# A helical minibinder against a Streptomyces nucleoside deaminase

The surface covered in this study is one helix of a Streptomyces nucleoside deaminase, together with nearby loops. It mixes aliphatic and aromatic side chains with polar and charged ones. The binder is a 63-residue miniprotein that presents its second and third helices to this patch.

Target sequence: MAARTKGAPDPAWKPDPVVSHWAMRQALDQAAYAARTGQLPFGACVIRGVELIGTGHNTVLTDQDVSGHAEINALRAACAKTDEIDLHGCVLYTSCEPCPMCLTACYWARVSGIVYAAKAADATQAGFRQLPNAPAHLSILATAGTRLAGGLMRDEGCRILTNWSATANWSGHQGAYQNDALRQRDSRTAE

Starting binder: MTAEELLEKLAKKMVEKKGFKSVEEAKKYVKKKFKAYKKLAKNEEEIEKLGKLYIKYMMEDLE

Modelled complex:
């Protein structure tokens, strides 16, 4: 068996497919909404059993809030709706693999699972600046007993990212969102 | 296709492949099992979409 970091994606773990497909549809719809309204194209939601208890999309640009990621907003919505800060038993669905900030937020919320559509590498390929998860970040999930699965509806997750990137005016956004490879390519074409 | 049209199609296959005695019996079984998922949907439009999703997964299980 190939070595796998504790907390890394576990292809053997599969949530109920009806719940997970429905939930990811909600997360992807949030991402598409953010994209249509000039926000960064990321969406998420939180499910407890068969109940949607929180949704969120990226609000970094609208709220001038560097922590306004879709996952953070969905967790906040879930906590507000349930009047709890303990989301054990819940699963977070997100349009793109969560960064270390959002993984850590999931740790504090004690979610039991995380499911994502697009991988961080897909976002990098689309031109987004990503902070990758190190083995230590993934070990946080193992400590919490939080399961991780990726690739659910990945093609649509990727399409949302690439469509936004292809139509976005990167020169009108702060460089914090455009990765170095895309910046370098843009610099060469300006010459 | 509507959820009702998809349910009819699924029910016919369940009679063929899973030993249900009638299309009506199969539909009743599917509706009973779907009830557990209804909390995911916020309104009638979403119930229709969720029903279609549920039926599609039931169909894949038969194949």
């Amino acid at each position: 068996m190939a070595a796998r970091t504790k907390g890394a994606p576990d292809p053997a773990w599969k949530p109920d497919p009806v719940v997970s497909h429905w939930a990811m549809r909600q997360a992807l719809d949030q991402a598409a909404y953010a994209a249509r309204t000039g926000q960064l194209p990321f969406g998420a939601c939180v499910i407890r059993g068969v109940e949607l208890i929180g949704t969120g999309h990226n609000t970094v640009l609208t709220d001038q809030d560097v922590s306004g990621h879709a996952e953070i907003n969905a967790l906040r919505a879930a906590c507000a709706k349930t009047d709890e800060i303990d989301l054990h038993g819940c699963v977070l669905y997100t349009s793109c693999e969560p960064c270390p900030m959002c993984l850590t937020a999931c740790y504090w919320a004690r979610v039991s699972g995380i499911v994502y559509a697009a991988k961080a590498a897909d976002a990098t390929q689309a031109g987004f600046r990503q902070l990758p998860n190190a083995p230590a970040h993934l070990s946080i999930l193992a400590t919490a007993g939080t399961r991780l699965a990726g690739g659910l509806m990945r093609d649509e997750g990727c399409r949302i990212l690439t469509n936004w990137s292809a139509t976005a005016n990167w020169s009108g956004h702060q460089g914090a969102y455009q990765n170095d490879a895309l910046r370098q390519r843009d610099s060469r074409t300006a010459e | 296709m509507t959820a009702e049209e998809l349910l009819e199609k699924l029910a016919k296959k369940m009679v063929e492949k899973k030993g249900f005695k009638s299309v009506e019996e199969a539909k009743k079984y599917v509706k009973k099992k779907f009830k557990a998922y209804k909390k995911l949907a916020k309104n009638e439009e979403e119930i229709e979409k969720l029903g279609k999703l549920y039926i599609k997964y039931m169909m894949e299980d038969l194949e």

The target helix supplies P17, V18, V19, H21, W22, R25 and Q26, while the loops supply D16, V50 and M153. All structures and binding effects described here are inferred by computation, not observed in experiments. Each trial mutates the binder and compares the result with the reference, the best design up to that point.

## Trial 1: A36L + E46R + L50V

By the score, A36L + E46R + L50V is far inferior to the starting design. In the reference, binder A36 on helix 2 grazes target V50, while binder E46 and L50 on helix 3 lie against target W22. The variant has no reliably predicted binding mode. Added bulk at 36, charge reversal at 46 or shorter reach at 50 could each be responsible.

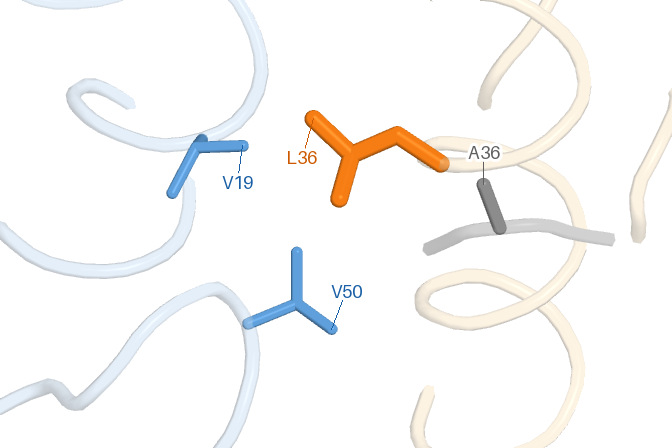
A36L beside target V19 and V50, with the old side chain in gray, the new one in orange and target residues in blue. Only one of the repeated predictions is pictured each time, with dashes for its possible hydrogen bonds; the description keeps to bonds found in a majority of the models.

## Trial 2: Y37M

The single mutation Y37M gives a design far inferior by the score. Binder Y37, on helix 2, hydrogen-bonds to target D16 and packs against D16, V18 and V19. With methionine, no dependable complex is predicted. Methionine is hydrophobic but has neither a rigid ring nor a hydroxyl, so it probably cannot serve the carboxylate and the valines together.

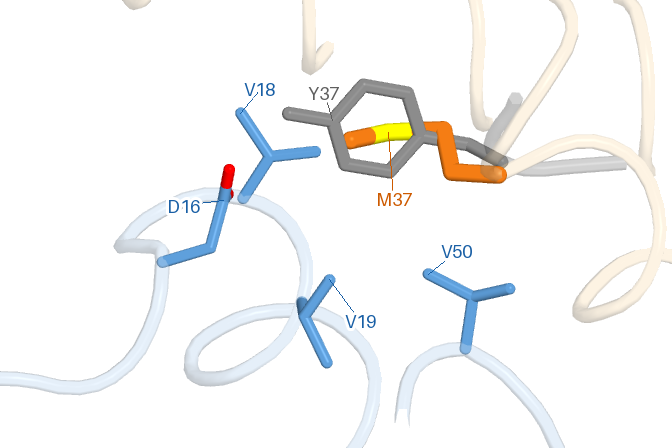
Y37M with target D16, V18, V19 and V50.

## Trial 3: K39P + K49E + Y54L

K39P + K49E + Y54L proves superior by the score and becomes the reference. On binder helix 2, proline keeps the contact that K39 makes with target V50. On helix 3, E49 only brushes target W22, and L54 only brushes target V18, where their predecessors pack more fully.

Lighter contacts do not explain a gain. Removing two lysines and adding a glutamate may suit the neighbourhood of target R25, but no mutation can be credited individually.

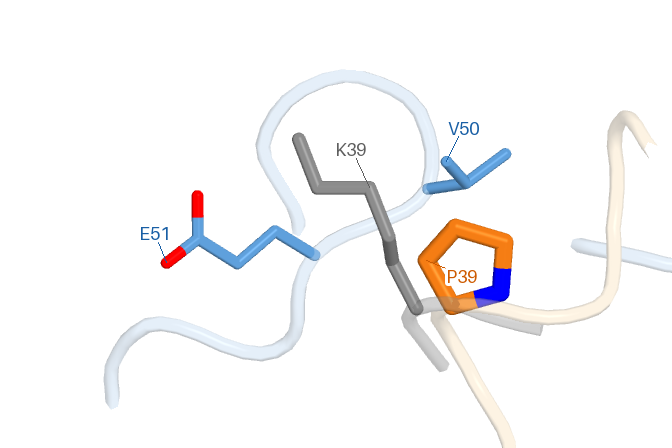
K39P beside target V50 and E51.

## Trial 4: L40Y + E46F

With L40Y + E46F, the design is far inferior by the score. Binder L40 nestles among target V19, W22 and V50, and its backbone hydrogen-bonds to that of V50. Binder E46 rests on W22. The variant cannot be placed on the target with confidence. Two new aromatic rings may crowd the tryptophan, although either alone might be the cause.

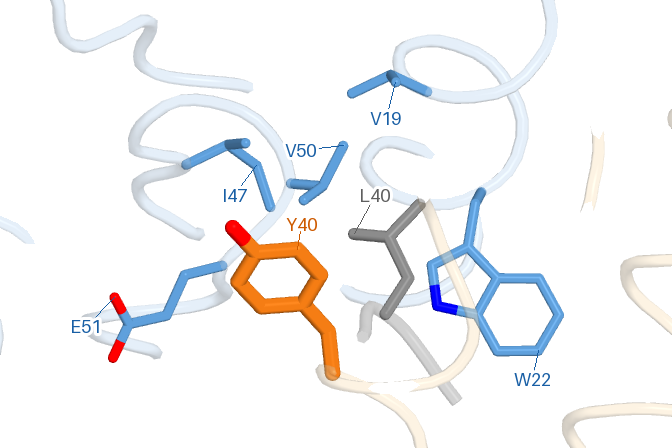
L40Y, with the variant overlaid on the earlier design's pose, near target V19, W22, I47, V50 and E51.

## Trial 5: Y37K + E49R

The score rates Y37K + E49R far inferior to the reference. Binder Y37 again gives up its place at target D16, V18 and V19, while E49 has only a glancing contact with W22 to lose. No convincing complex emerges. Lysine could in principle pair with D16, but it offers the valines no broad face. The result agrees with trial 2, though the arginine may contribute.

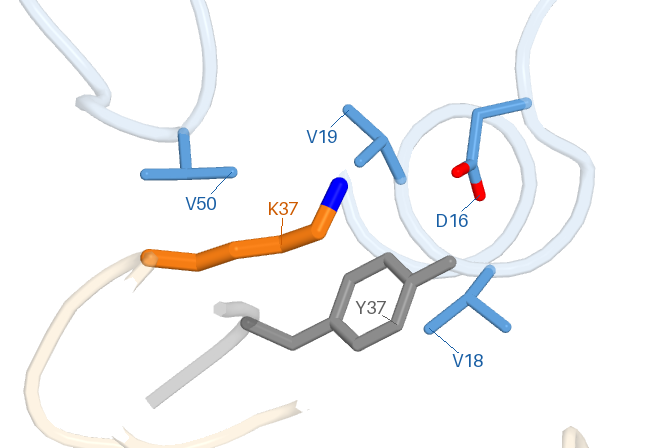
Y37K, with the variant overlaid on the earlier design's pose, near target D16, V18, V19 and V50.

## Trial 6: L53V

L53V is superior by the score and is carried forward. Leucine at this helix 3 position touches target V18, H21 and W22, whereas valine keeps only V18 and H21. The effects spread further. Binder E49 now packs against and hydrogen-bonds to target H21, and forms a salt bridge with R25. Meanwhile, binder P39 leaves target V50 and binder E46 leaves W22.

The shorter side chain appears to let the binder reseat itself, trading some packing for polar pairing through the glutamate introduced in trial 3.

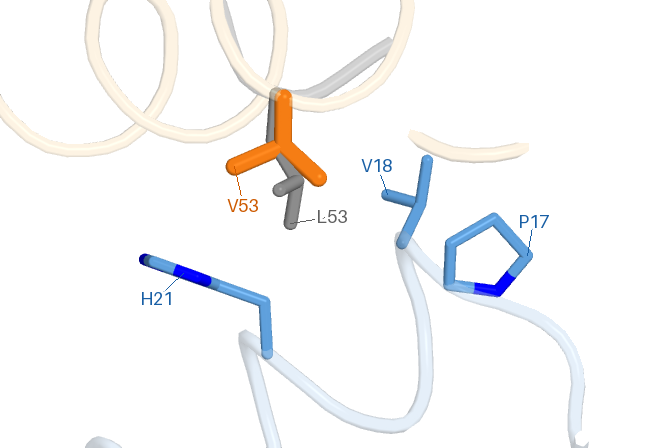
L53V, with the old binder overlaid on the new pose, near target P17, V18 and H21.

## Trial 7: V53A

Trimming the same position with V53A leaves the design inferior by the score. Alanine still meets target H21 but no longer reaches V18. Valine's two methyl branches probably fill space that alanine leaves empty, so the benefit of shrinking this side chain has a limit.

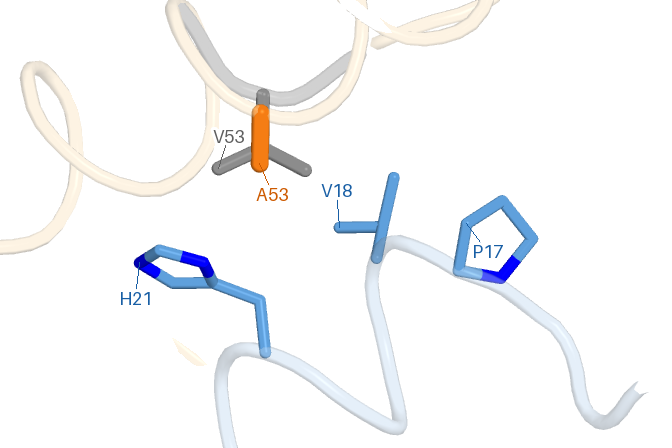
V53A with target P17, V18 and H21.

## Trial 8: A36K + Y57S

By the score, A36K + Y57S is superior, and the pair enters the reference. Binder position 36 has no lasting target contact as either alanine or lysine. On helix 3, serine preserves the contact of Y57 with target P17, so a large ring is not required there. The contacts do not account for the improvement, and either mutation could be its source.

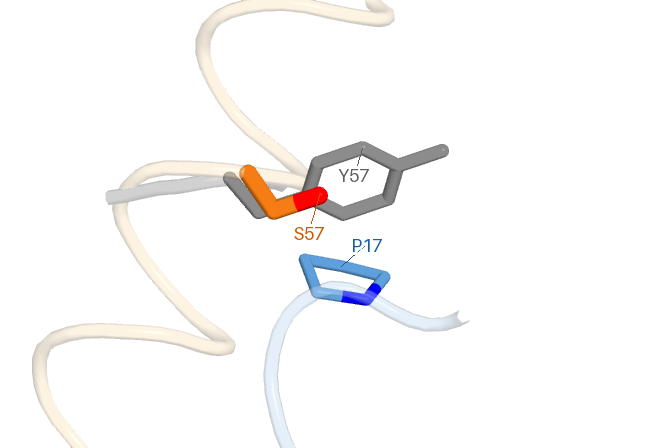
Y57S beside target P17.

## Trial 9: K42Q + V53Q

K42Q + V53Q comes out far inferior by the score. In a binder loop, position 42 loses a faint contact with target Q26. Binder V53 packs against target P17, V18 and H21 in the reference, but glutamine lies against H21 and W22 instead. A longer, polar side chain seems poorly suited to the nonpolar patch of P17 and V18, although the loop mutation is not tested separately.

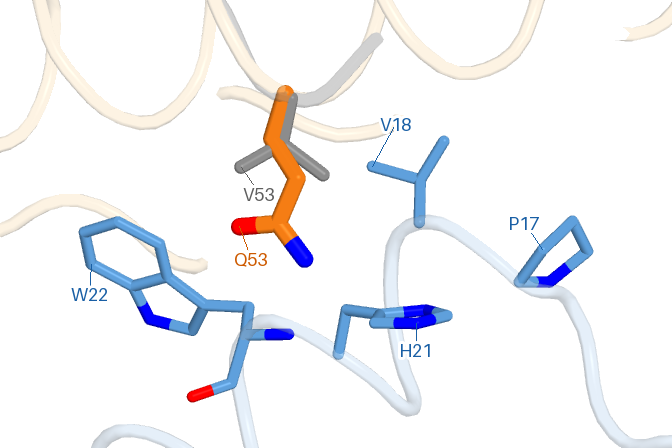
V53Q, with the old binder overlaid on the new pose, near target P17, V18, H21 and W22.

## Trial 10: L40F + E49N + L54T

The combination L40F + E49N + L54T is far inferior by the score. In the reference, binder L40 packs on target W22 and hydrogen-bonds to it through the backbone, E49 engages H21 and R25, and L54 covers V18. The variant's placement is uncertain. Phenylalanine adds bulk, asparagine cannot form the salt bridge, and threonine offers less nonpolar surface. Any of these could matter.

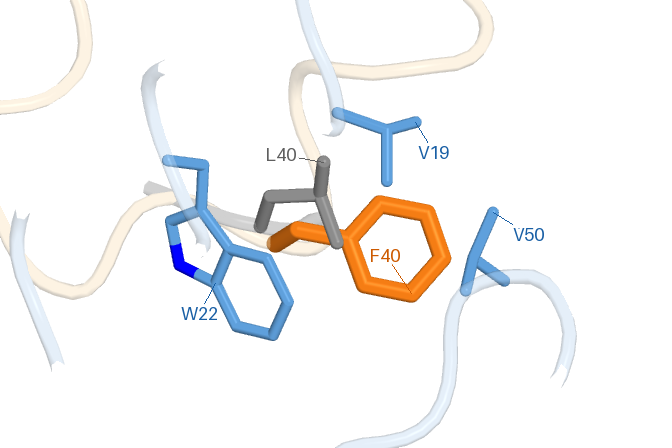
L40F with target V19, W22 and V50.

## Trial 11: K21S

K21S is essentially level with the reference by the score and is not kept. This binder loop position makes no persistent contact with the target before or after mutation, which fits the lack of effect.

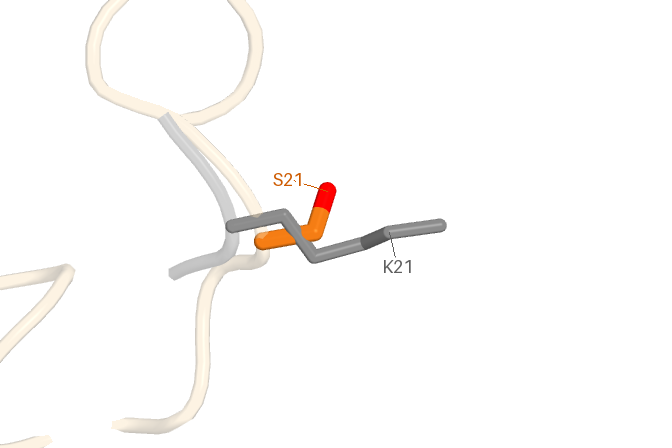
K21S, with no target residue close enough to be drawn.

## Trial 12: K18R + K21S + E63Q

The score barely distinguishes K18R + K21S + E63Q from the reference, which stays in place. Binder residue 18 on helix 1, loop residue 21 and terminal residue 63 all lack steady target contacts in both designs. Modest polar substitutions away from the interface appear to be tolerated without helping.

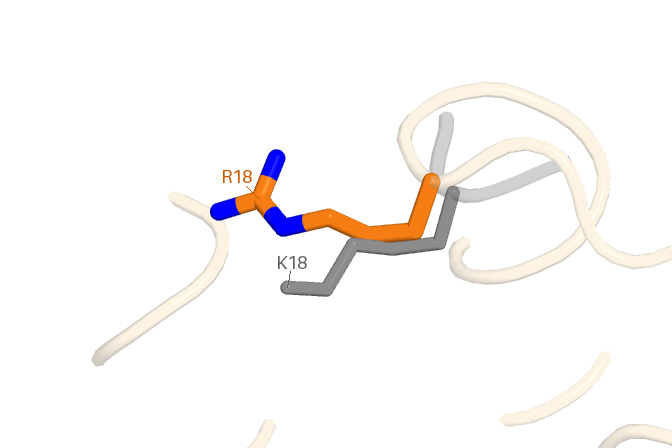
K18R, with no target residue near enough to appear.

## Trial 13: E49R

On its own, E49R is inferior by the score. Binder E49 has a hydrogen bond and packing with target H21, plus the salt bridge with R25. Arginine holds no stable target contact. Its positive charge cannot pair with R25 and is probably repelled, which supports a real role for the glutamate in this arrangement.

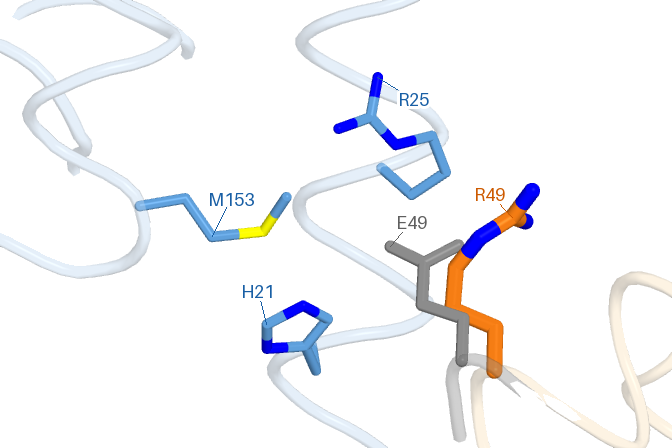
E49R with target H21, R25 and M153.

## Trial 14: K42I + L54A + S57D

K42I + L54A + S57D yields a variant far inferior by the score. Beforehand, binder K42 skims target Q26, L54 packs on V18 and S57 meets P17. Afterwards, no trustworthy binding mode is found. Alanine may uncover V18, and aspartate brings negative charge to nonpolar P17, next in sequence to acidic D16. The three effects cannot be separated.

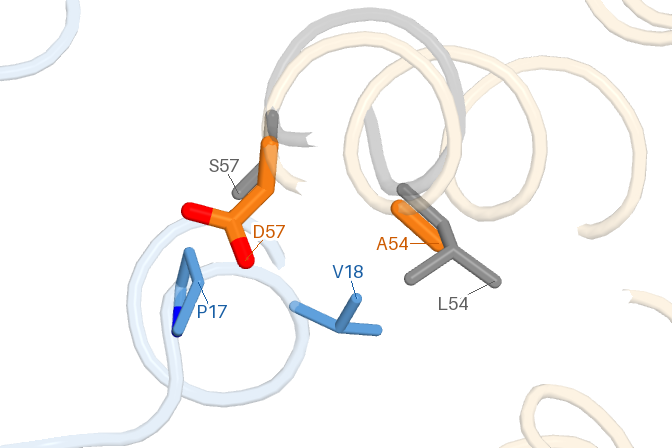
S57D and L54A beside target P17 and V18.

## Trial 15: Y37L

Y37L, too, is far inferior by the score. Leucine at binder position 37 keeps contact with target V18, but loses V19 and both the packing and the hydrogen bond with D16. As with methionine, hydrophobicity alone seems insufficient to replace tyrosine.

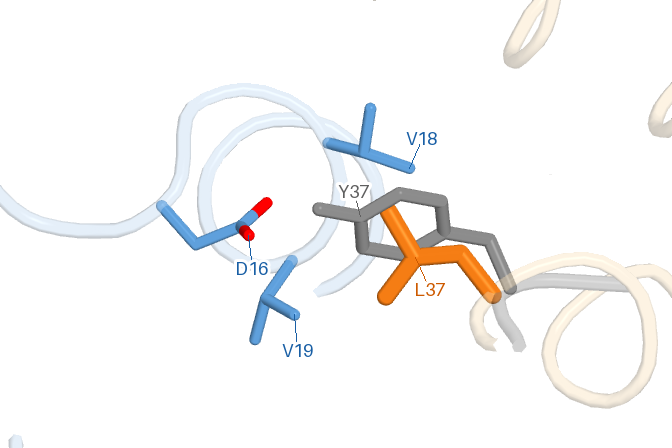
Y37L with target D16, V18 and V19.

## What the target asks of a binder

The best design is that of trial 8, carrying A36K + K39P + K49E + L53V + Y54L + Y57S. It is far superior to the start by the score, and its interface is predicted with confidence.

Final binder: MTAEELLEKLAKKMVEKKGFKSVEEAKKYVKKKFKKYKPLAKNEEEIEELGKVLIKSMMEDLE

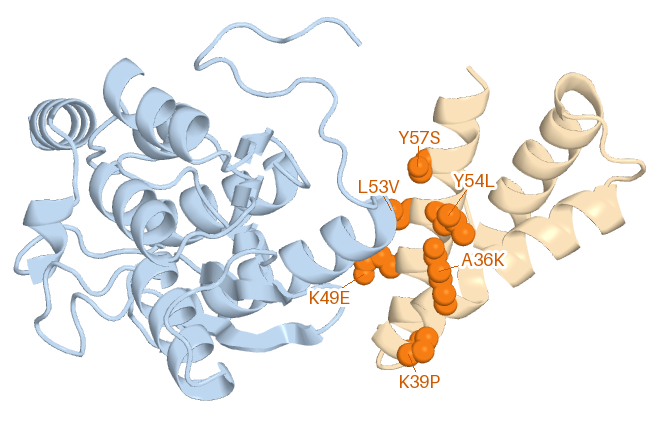
The final complex, with the target in pale blue, the binder in pale orange and side chains that differ from the start as orange spheres.

The predictions favor tyrosine at binder position 37, where it both hydrogen-bonds to target D16 and covers V18 and V19. They favor glutamate at 49, facing target H21 and R25, and a compact valine at 53, against P17, V18 and H21. These three preferences are each supported by single mutations.

Leucines complete the modelled interface: binder L40 on target W22, L50 on V18 and W22, and L54 on V18. A small serine at 57 suffices beside target P17. Evidence for these positions comes only from combined mutations and is less certain.

The predictions argue against replacing Y37, putting arginine at 49, or moving from valine to a longer or smaller residue at 53. More tentatively, they disfavor aromatic bulk at 40, shorter side chains than leucine at 50 and 54, and negative charge at 57.